# A nanobody against a RelE family toxin

The surface covered by this nanobody was mostly a stretch of beta strands, bordered by loops and part of a helix. Hydrophobic side chains lay there among acidic and basic ones. It belonged to our target, a type II toxin-antitoxin system RelE family toxin from Shinella sp.

Target sequence: MKKVIYSKHVLKAFNQMPADDVRRIRSKFLQYASDPASMANNVKRLQGLEYYRLRVGDWRAIFREDGLIVDVIKVARRDTIYKGIPE

Starting nanobody: QVQLQESGGGLVQAGGSLRLSCAASGNTDDIRFTGWYRQAPGKERELVAGIVDDGSTVYADSVKGRFTISRDNAKNTVYLQMNSLKPEDTAVYYCAVRDEVPPNSLVPFIYWGQGTQVTVSS

Predicted complex (target, then binder):
């Protein structure tokens, strides 16, 4: 099972979010880390990038994998998550 | 920008120990994760141990119980203590850091050291 780690910006975002939403996002990442296939419908590779997106309700999380870790680098609402990212 | 200098590699007999050091300089305040990777000839580079900025650690199954990663924040240095070394541990060992990504970017942010050779003889 891979370890899920969260960037400083994600942890700061979690402090500004409803606790139930944070718990759901953390739970879905643990599910992904232990059983990626169970999350196939919620995970998508970002076009032209080495990153993936996890969907949880109206929230989106961008992450990368590297052997033993799932590295979560951004979390935001679906309408703001891609702001500043080249298409 | 982060610069990394590995040290502590060398030749050691099976069952021996080495301690690798990874000294970081430059903009080190936003390092989120430091990992030790290894690559043997003809094999893919693999993450063997890592330490998160919150102090938690990860280890590959092949090194659990033998390798220990630790951090000295005052020196901006991460150590890999390698005990009970086996010939299978022979590889070039690289440290790498993952820096914080700016809020409006997904540009890769991994910085690599030059590597240090570890050779374990039987």
């Amino acid at each position: 099972m891979k370890k899920v780690i969260y960037s400083k910006h994600v942890l700061k975002a979690f402090n500004q979010m409803p606790a139930d939403d944070v718990r759901r996002i953390r739970s879905k990442f643990l599910q992904y880390a232990s059983d990626p296939a169970s999350m196939a419908n919620n995970v998508k590779r970002l076009q032209g990038l080495e990153y993936y997106r996890l969907r949880v309700g109206d929230w989106r999380a961008i992450f990368r994998e590297d052997g033993l870790i799932v590295d979560v680098i951004k979390v935001a609402r679906r309408d703001t998550i891609y702001k500043g990212i080249p298409e | 920008q982060v610069q990394l200098q590995e040290s502590g590699g060398g030749l050691v007999q099976a069952g021996g120990s080495l301690r690798l050091s990874c000294a970081a300089s430059g903009n080190t305040d936003d390092i989120r994760f430091t990992g030790w990777y290894r690559q043997a000839p003809g094999k893919e580079r693999e993450l063997v141990a890592g330490i998160v900025d919150d102090g938690s650690t990860v280890y590959a199954d092949s090194v659990k119980g033998r390798f220990t990663i630790s951090r000295d924040n005052a020196k901006n240095t991460v150590y890999l203590q390698m005990n009970s070394l086996k010939p299978e541990d022979t590889a070039v060992y690289y440290c790498a850091v993952r820096d914080e990504v700016p809020p409006n970017s997904l540009v890769p942010f991994i910085y690599w050291g030059q590597g240090t050779q570890v050779t374990v003889s039987s």

Every structure and outcome you will meet here came from computational prediction, and none was measured. Residues are numbered sequentially along each chain, without an antibody numbering scheme.

At the start, the nanobody's CDR1 set D30 against the target's K8, R32 against its D71 and F33 against its I69. CDR2 covered target K3, I5 and L68, while framework residues Y37 and L47 met target D66 and L68. CDR3 stretched from the target's K8 and H9 across the strands to its Y51 and I85. Each candidate was made from the best design so far, which I'll call the working design, and compared with it.

## CDR3 and the edges of the site

With the first swap, E100→L, the interface with the target was predicted to become weaker. The glutamate, in CDR3, had rested against target S7, K8 and H9 and made a hydrogen bond to the backbone of K8. A leucine side chain cannot make that bond, which may explain the loss. This candidate could not be placed on the target with confidence, however, so its contacts were unknown. E100 stayed.

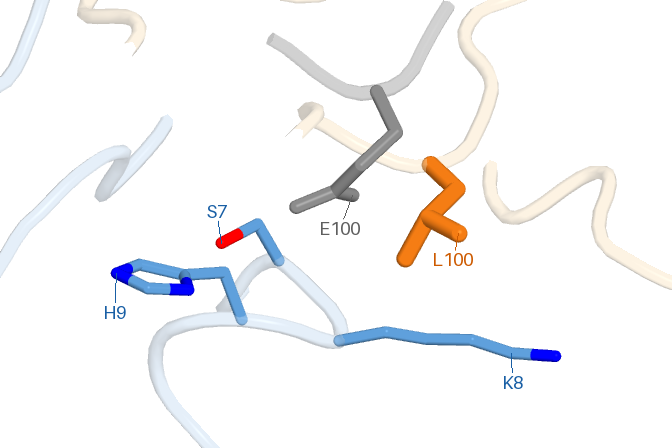
The E100→L swap beside target S7, K8 and H9, with the old side chain in gray, the new one in orange and target residues in blue. Here and below, any dashes link polar atoms that lie close in one sampled model; the text goes by what most predictions agree on, which may be fewer bonds.

N104→D, further along CDR3, was judged likely to be neutral for binding. The asparagine had only grazed target K83 and G84, and the aspartate grazed G84 alone. You might have expected an acid to pair with the nearby lysine, but no salt bridge appeared, and the swap was set aside.

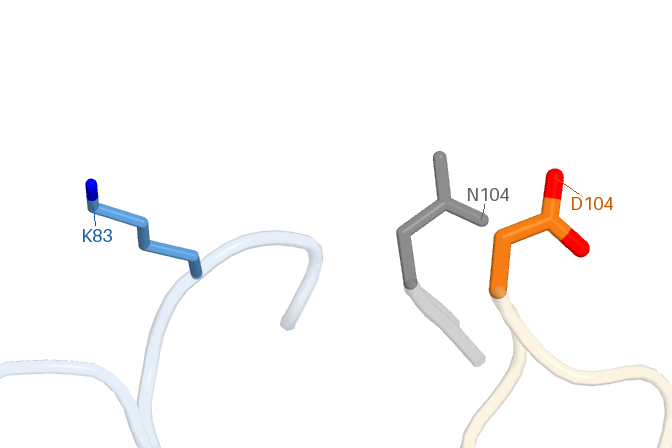
The N104→D swap, shown with target K83.

After N104→E, the nanobody showed about the same predicted affinity as the working design. Glutamate carries the same charge as aspartate on a longer arm, yet it too just brushed target G84. The extra reach found no partner, and the asparagine remained.

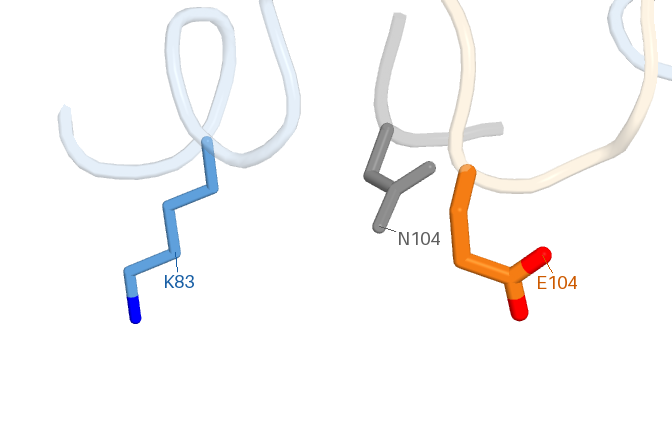
The N104→E swap, shown with target K83.

Computed affinity following P102→N turned out essentially unchanged. Neither residue at this CDR3 position kept up any contact with the target. The nanobody's E100 stopped leaning on target S7, but neither that nor the removal of a rigid proline had a clear cost. The swap was not kept.

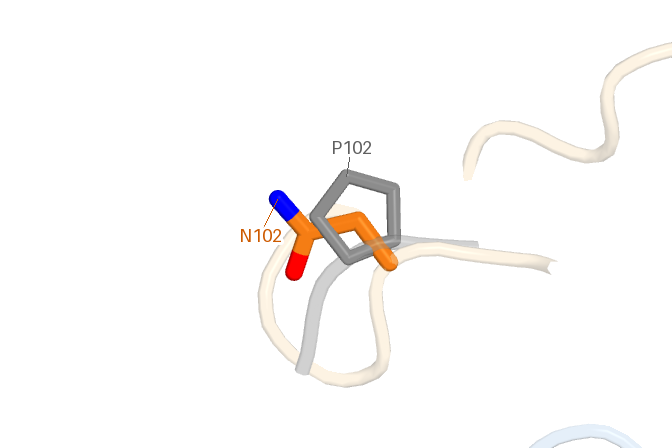
The P102→N swap, with no target residue near enough to draw.

As a variant of the working design, I110→D was predicted to be a stronger binder. The isoleucine, late in CDR3, had made only glancing contact with target R64, whereas the aspartate formed a salt bridge with it. The likely reason for the gain was that an acid answered a positive charge to which a hydrocarbon had offered little. D110 entered the working design.

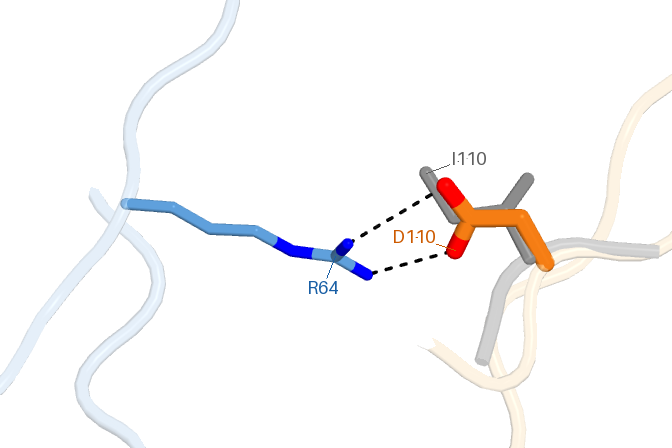
The I110→D swap next to target R64.

When P108→M was assessed, it was modelled as binding about as strongly as the working design. The CDR3 proline had lain against target Y51. Methionine kept that contact and extended to target R64 and I73, while the nanobody's L106 picked up target K74. The added packing brought no clear benefit, for reasons the contacts did not reveal, and the proline stayed.

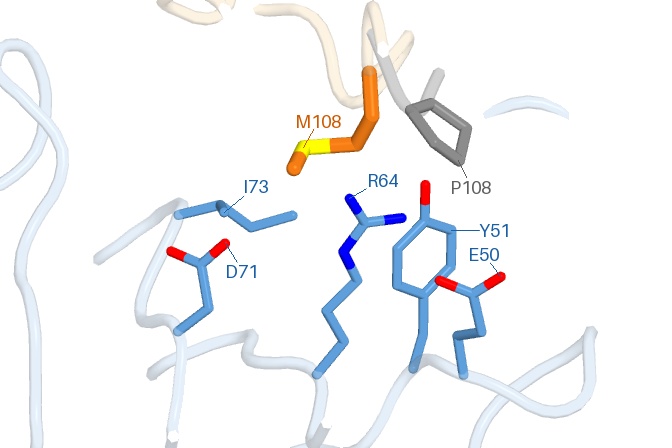
The P108→M swap among target E50, Y51, R64, D71 and I73.

Under E100→R, the predicted interface became weaker. Glutamate had sat against target S7 and K8, bonded to the K8 backbone, while arginine merely skimmed target H9. Like leucine, an arginine side chain cannot accept a hydrogen bond, so both results suggested that an acceptor mattered here. A positive charge near the target's lysine may have added to the cost. E100 was retained.

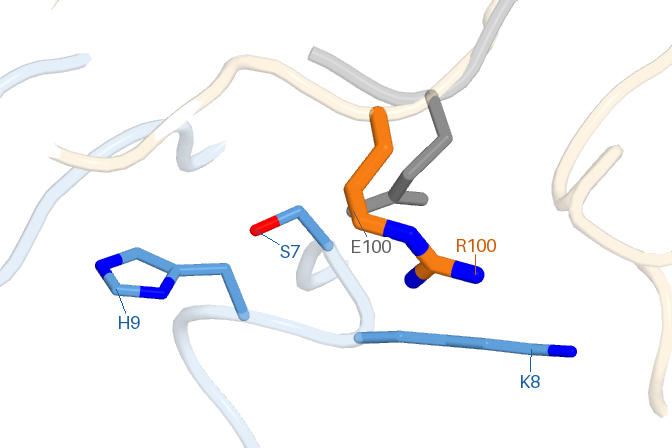
The E100→R swap beside target S7, K8 and H9.

P108→H was expected to be neutral for binding, relative to the working design. Where proline had simply rested on target Y51, histidine lay against both Y51 and R64 and hydrogen-bonded to each. Over in CDR2, though, S56 lost its hydrogen bond to target K3. Gains and losses may have cancelled, and the histidine was not adopted.

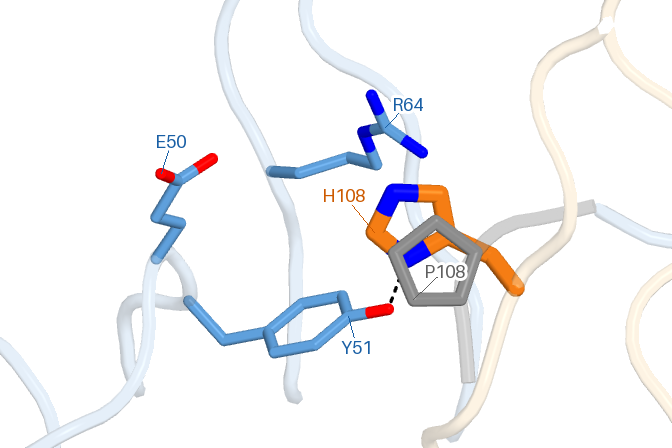
The P108→H swap with target E50, Y51 and R64.

After N104→R, predicted affinity stayed level with that of the working design. Arginine, like asparagine, hardly reached target G84. Elsewhere, the nanobody's V107 and P108 took over from L106 against target I73, while its S56 let go of target K3 and its P103 of target H9. Neither charge had made a difference at position 104, which fitted a peripheral role, and the working design stood.

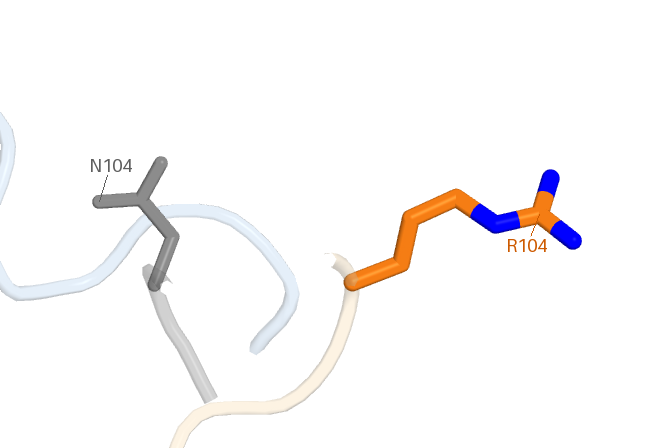
The N104→R swap, with the old binder laid onto the new pose and no target residue close enough to draw.

## The strand face and its neighboring loops

Following L106→I in CDR3, modelled affinity came out about the same. Leucine had nestled against target I62, I73 and I85, with a backbone hydrogen bond to Y51. Isoleucine kept the hydrophobic contacts and added target K74, but that bond disappeared, as did the contact between the nanobody's P103 and target H9. Reshaping a side chain of the same size apparently achieved little, so leucine stayed.

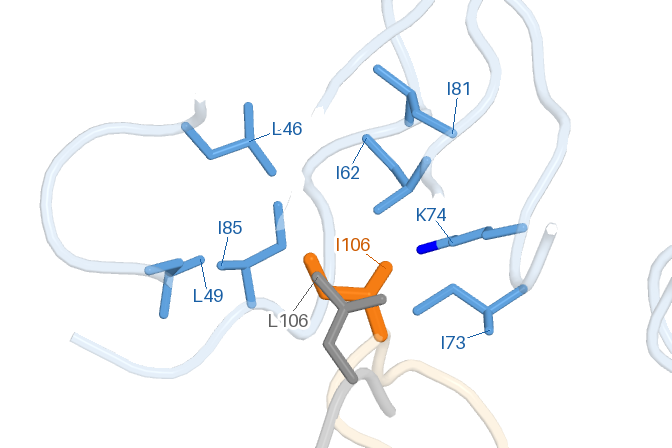
The L106→I swap amid target residues including I62, I73, K74 and I85.

The R32→S candidate was a weaker binder in the prediction. This CDR1 arginine had lain along target S7 and formed a salt bridge with D71 on one of the target's strands. Serine, short and uncharged, held on to neither, and the nanobody's L106 also slipped off target I73. Losing the charge pair was the most plausible cause, and R32 was kept.

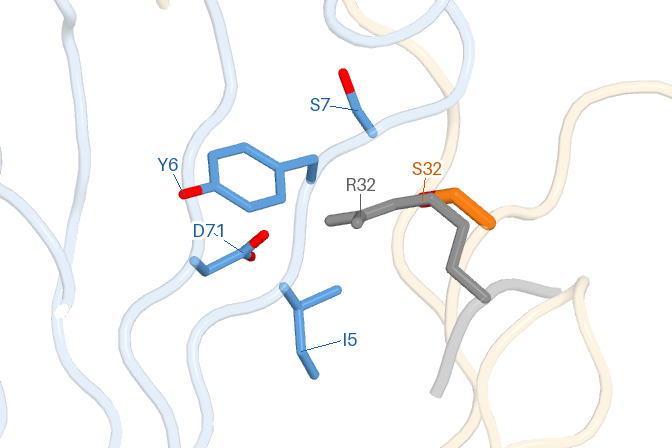
The R32→S swap with target I5, Y6, S7 and D71.

Next came P103→E, which was computed to bind about as well as the working design. Proline and glutamate both leaned on target H9 from this CDR3 position, and the new charge formed no salt bridge. That contact seemed to tolerate quite different side chains. The swap went no further.

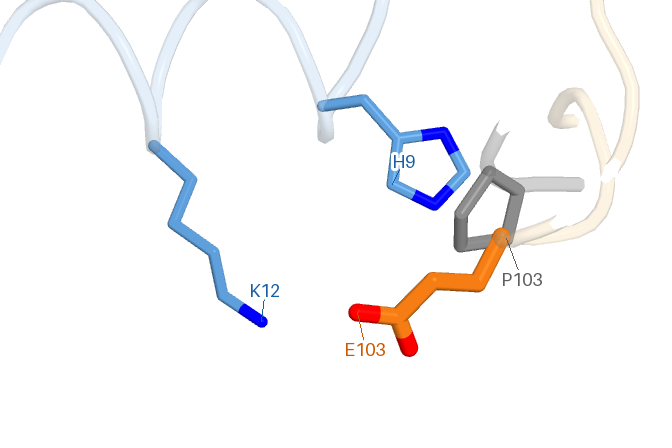
The P103→E swap near target H9 and K12.

Under V107→S, the modelled interface became neither clearly stronger nor weaker. The CDR3 valine had only brushed target Y51, and serine had no lasting contact at all. There was probably little hydrophobic packing to lose. The working design kept its valine.

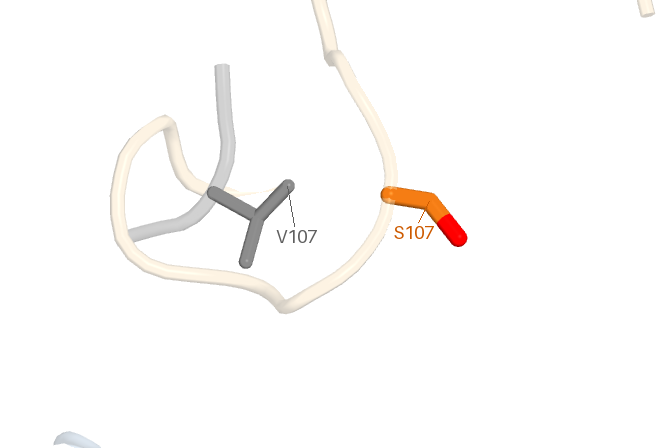
The V107→S swap, with the old binder laid onto the new pose and no target residue within drawing range.

D110→R was predicted to be detrimental to binding. It replaced the salt bridge to target R64 with two positive charges close together. The arginine did pair with target D66, but the nanobody's R32 traded its bridge to target D71 for a hydrogen bond to the backbone of target Y6, and its V52 left target K3. Together with the earlier gain from aspartate, this argued for an acid opposite R64. D110 remained.

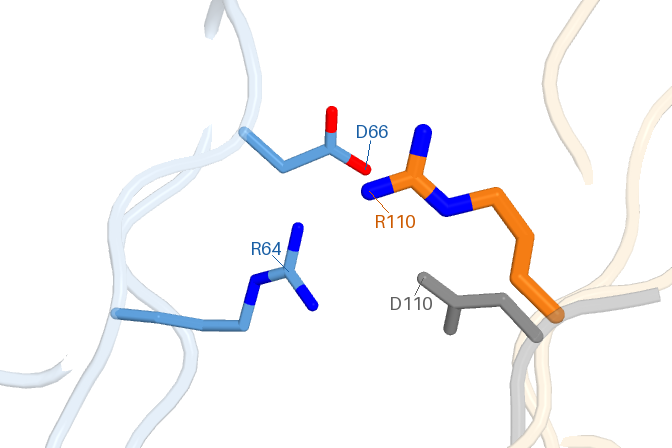
The D110→R swap with target R64 and D66.

After P108→K, the nanobody showed a predicted gain in affinity over the working design. Lysine gave up proline's contact with target Y51, lay along target E50 and R64, and formed a salt bridge with E50. The nanobody's E100 also gained a hydrogen bond to the backbone of target H9. Methionine and histidine had added contacts here to no clear effect, so the charge pair probably made the difference, despite the nearby positive charge of R64. K108 was carried forward.

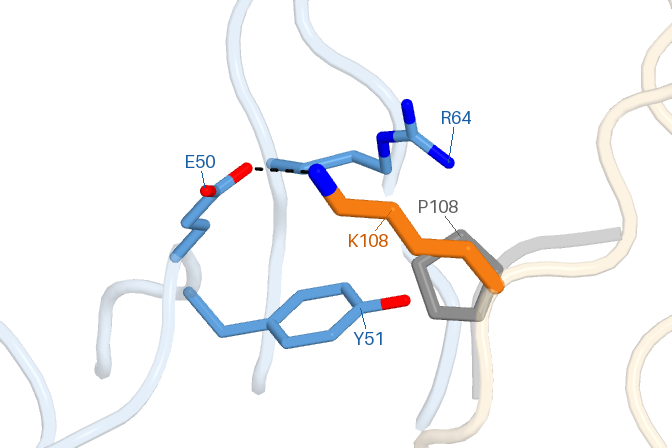
The P108→K swap with target E50, Y51 and R64.

Predicted affinity following R98→K/D99→V/V101→I/N104→D, all in CDR3, turned out higher. R98 had bridged to target D66 and D71. Lysine kept only the D66 bridge, settled against target D66 and I69, and remained near target R64. Position 99 had no stable contact before or after. The faint contact at 101 moved from target I73 to H9, and that at 104 from target K74, K83 and G84 to K83, G84 and I85.

The nanobody's K108 also drew away from target R64, which may have eased repulsion. The contacts gave no clear explanation, though, and no single swap could take the credit, with N104→D having been neutral alone in the starting design. All four joined the working design.

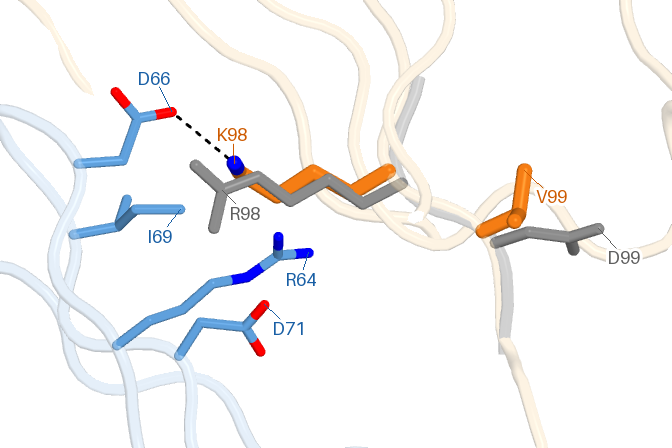
The R98→K/D99→V swaps with target R64, D66, I69 and D71.

As a variant of that design, L106→W was predicted to be a stronger binder. Leucine had touched target Y51, I62, I73 and I85. Tryptophan released I73, kept the others, and spread to target L46, L49, K74, Y82, G84 and P86, with a hydrogen bond to the backbone of K83. Beside it, the nanobody's D104 settled against target K83, and its S105 made a backbone hydrogen bond to target K74.

This largely hydrophobic pocket seemed to have more room than leucine or isoleucine could fill, and the indole ring offered both bulk and a hydrogen bond donor. W106 was kept.

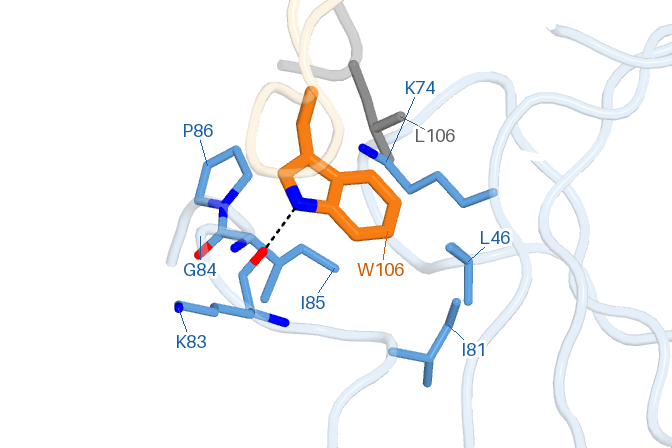
The L106→W swap amid target residues including L46, K74, K83, I85 and P86.

When R32→M/E100→W/P103→L/W106→Y was assessed, it was predicted to bind far less strongly than the working design. The nanobody's R32 had paired with target D71, its E100 had bonded to the backbone of target K8 and H9, its P103 had met target H9 and K74, and its W106 had filled the pocket. No reliable placement emerged, so the new contacts could not be read. Earlier losses at 32 and 100 made those swaps plausible contributors, but the blame could not be divided. None was kept.

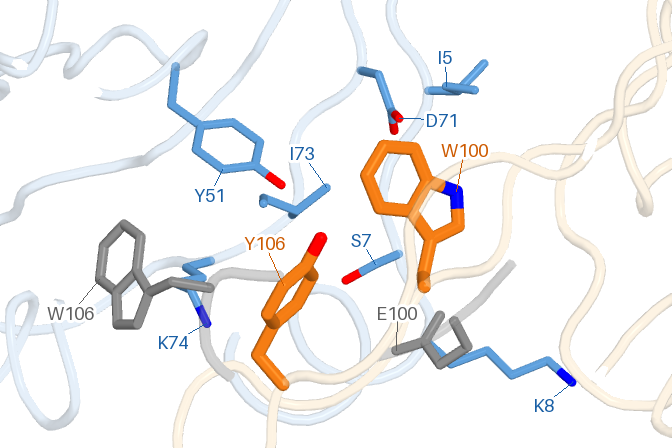
The E100→W/W106→Y swaps, with the variant laid onto the earlier design's pose near target residues including S7, K8, Y51, I73 and K74.

## The whole interface

The best design overall carried R98→K/D99→V/V101→I/N104→D/L106→W/P108→K/I110→D. It was predicted to bind far better than the starting nanobody, and its interface was modelled with confidence.

Final nanobody: QVQLQESGGGLVQAGGSLRLSCAASGNTDDIRFTGWYRQAPGKERELVAGIVDDGSTVYADSVKGRFTISRDNAKNTVYLQMNSLKPEDTAVYYCAVKVEIPPDSWVKFDYWGQGTQVTVSS

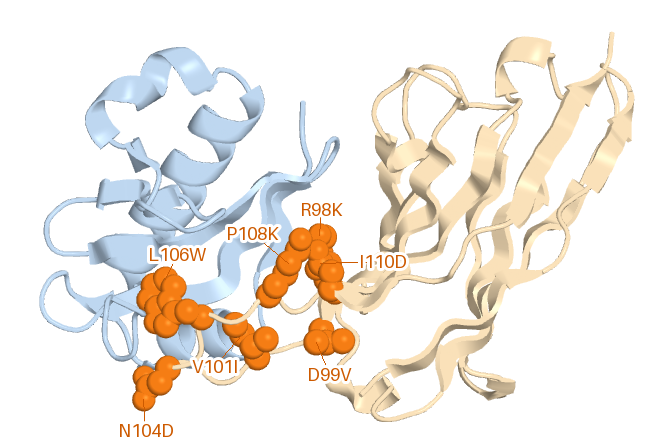
The final complex, with the target in pale blue, the nanobody in pale orange and side chains that differ from the start as orange spheres.

So what did this target want from a binder? The predictions favored tryptophan at nanobody position 106, in the pocket lined by target L46, L49, Y51, I62 and I85. They also favored matched charges: arginine at 32 for target D71, lysine at 108 for target E50 and aspartate at 110 for target R64. Glutamate at 100 held the target backbone at K8 and H9, and a basic residue at 98 paired with target D66. The nanobody's F33, Y37, L47 and CDR2 covered the patch around target K3, I5, D66, L68 and I69, though they were never varied.

The predictions went against shortening R32 to serine, replacing E100 with leucine or arginine, and putting a positive charge at 110. Single swaps at 102, 103, 104 and 107 changed little, as did extra packing alone at 108. The single swaps they favored either gave a target charge an opposite partner or filled the pocket more completely.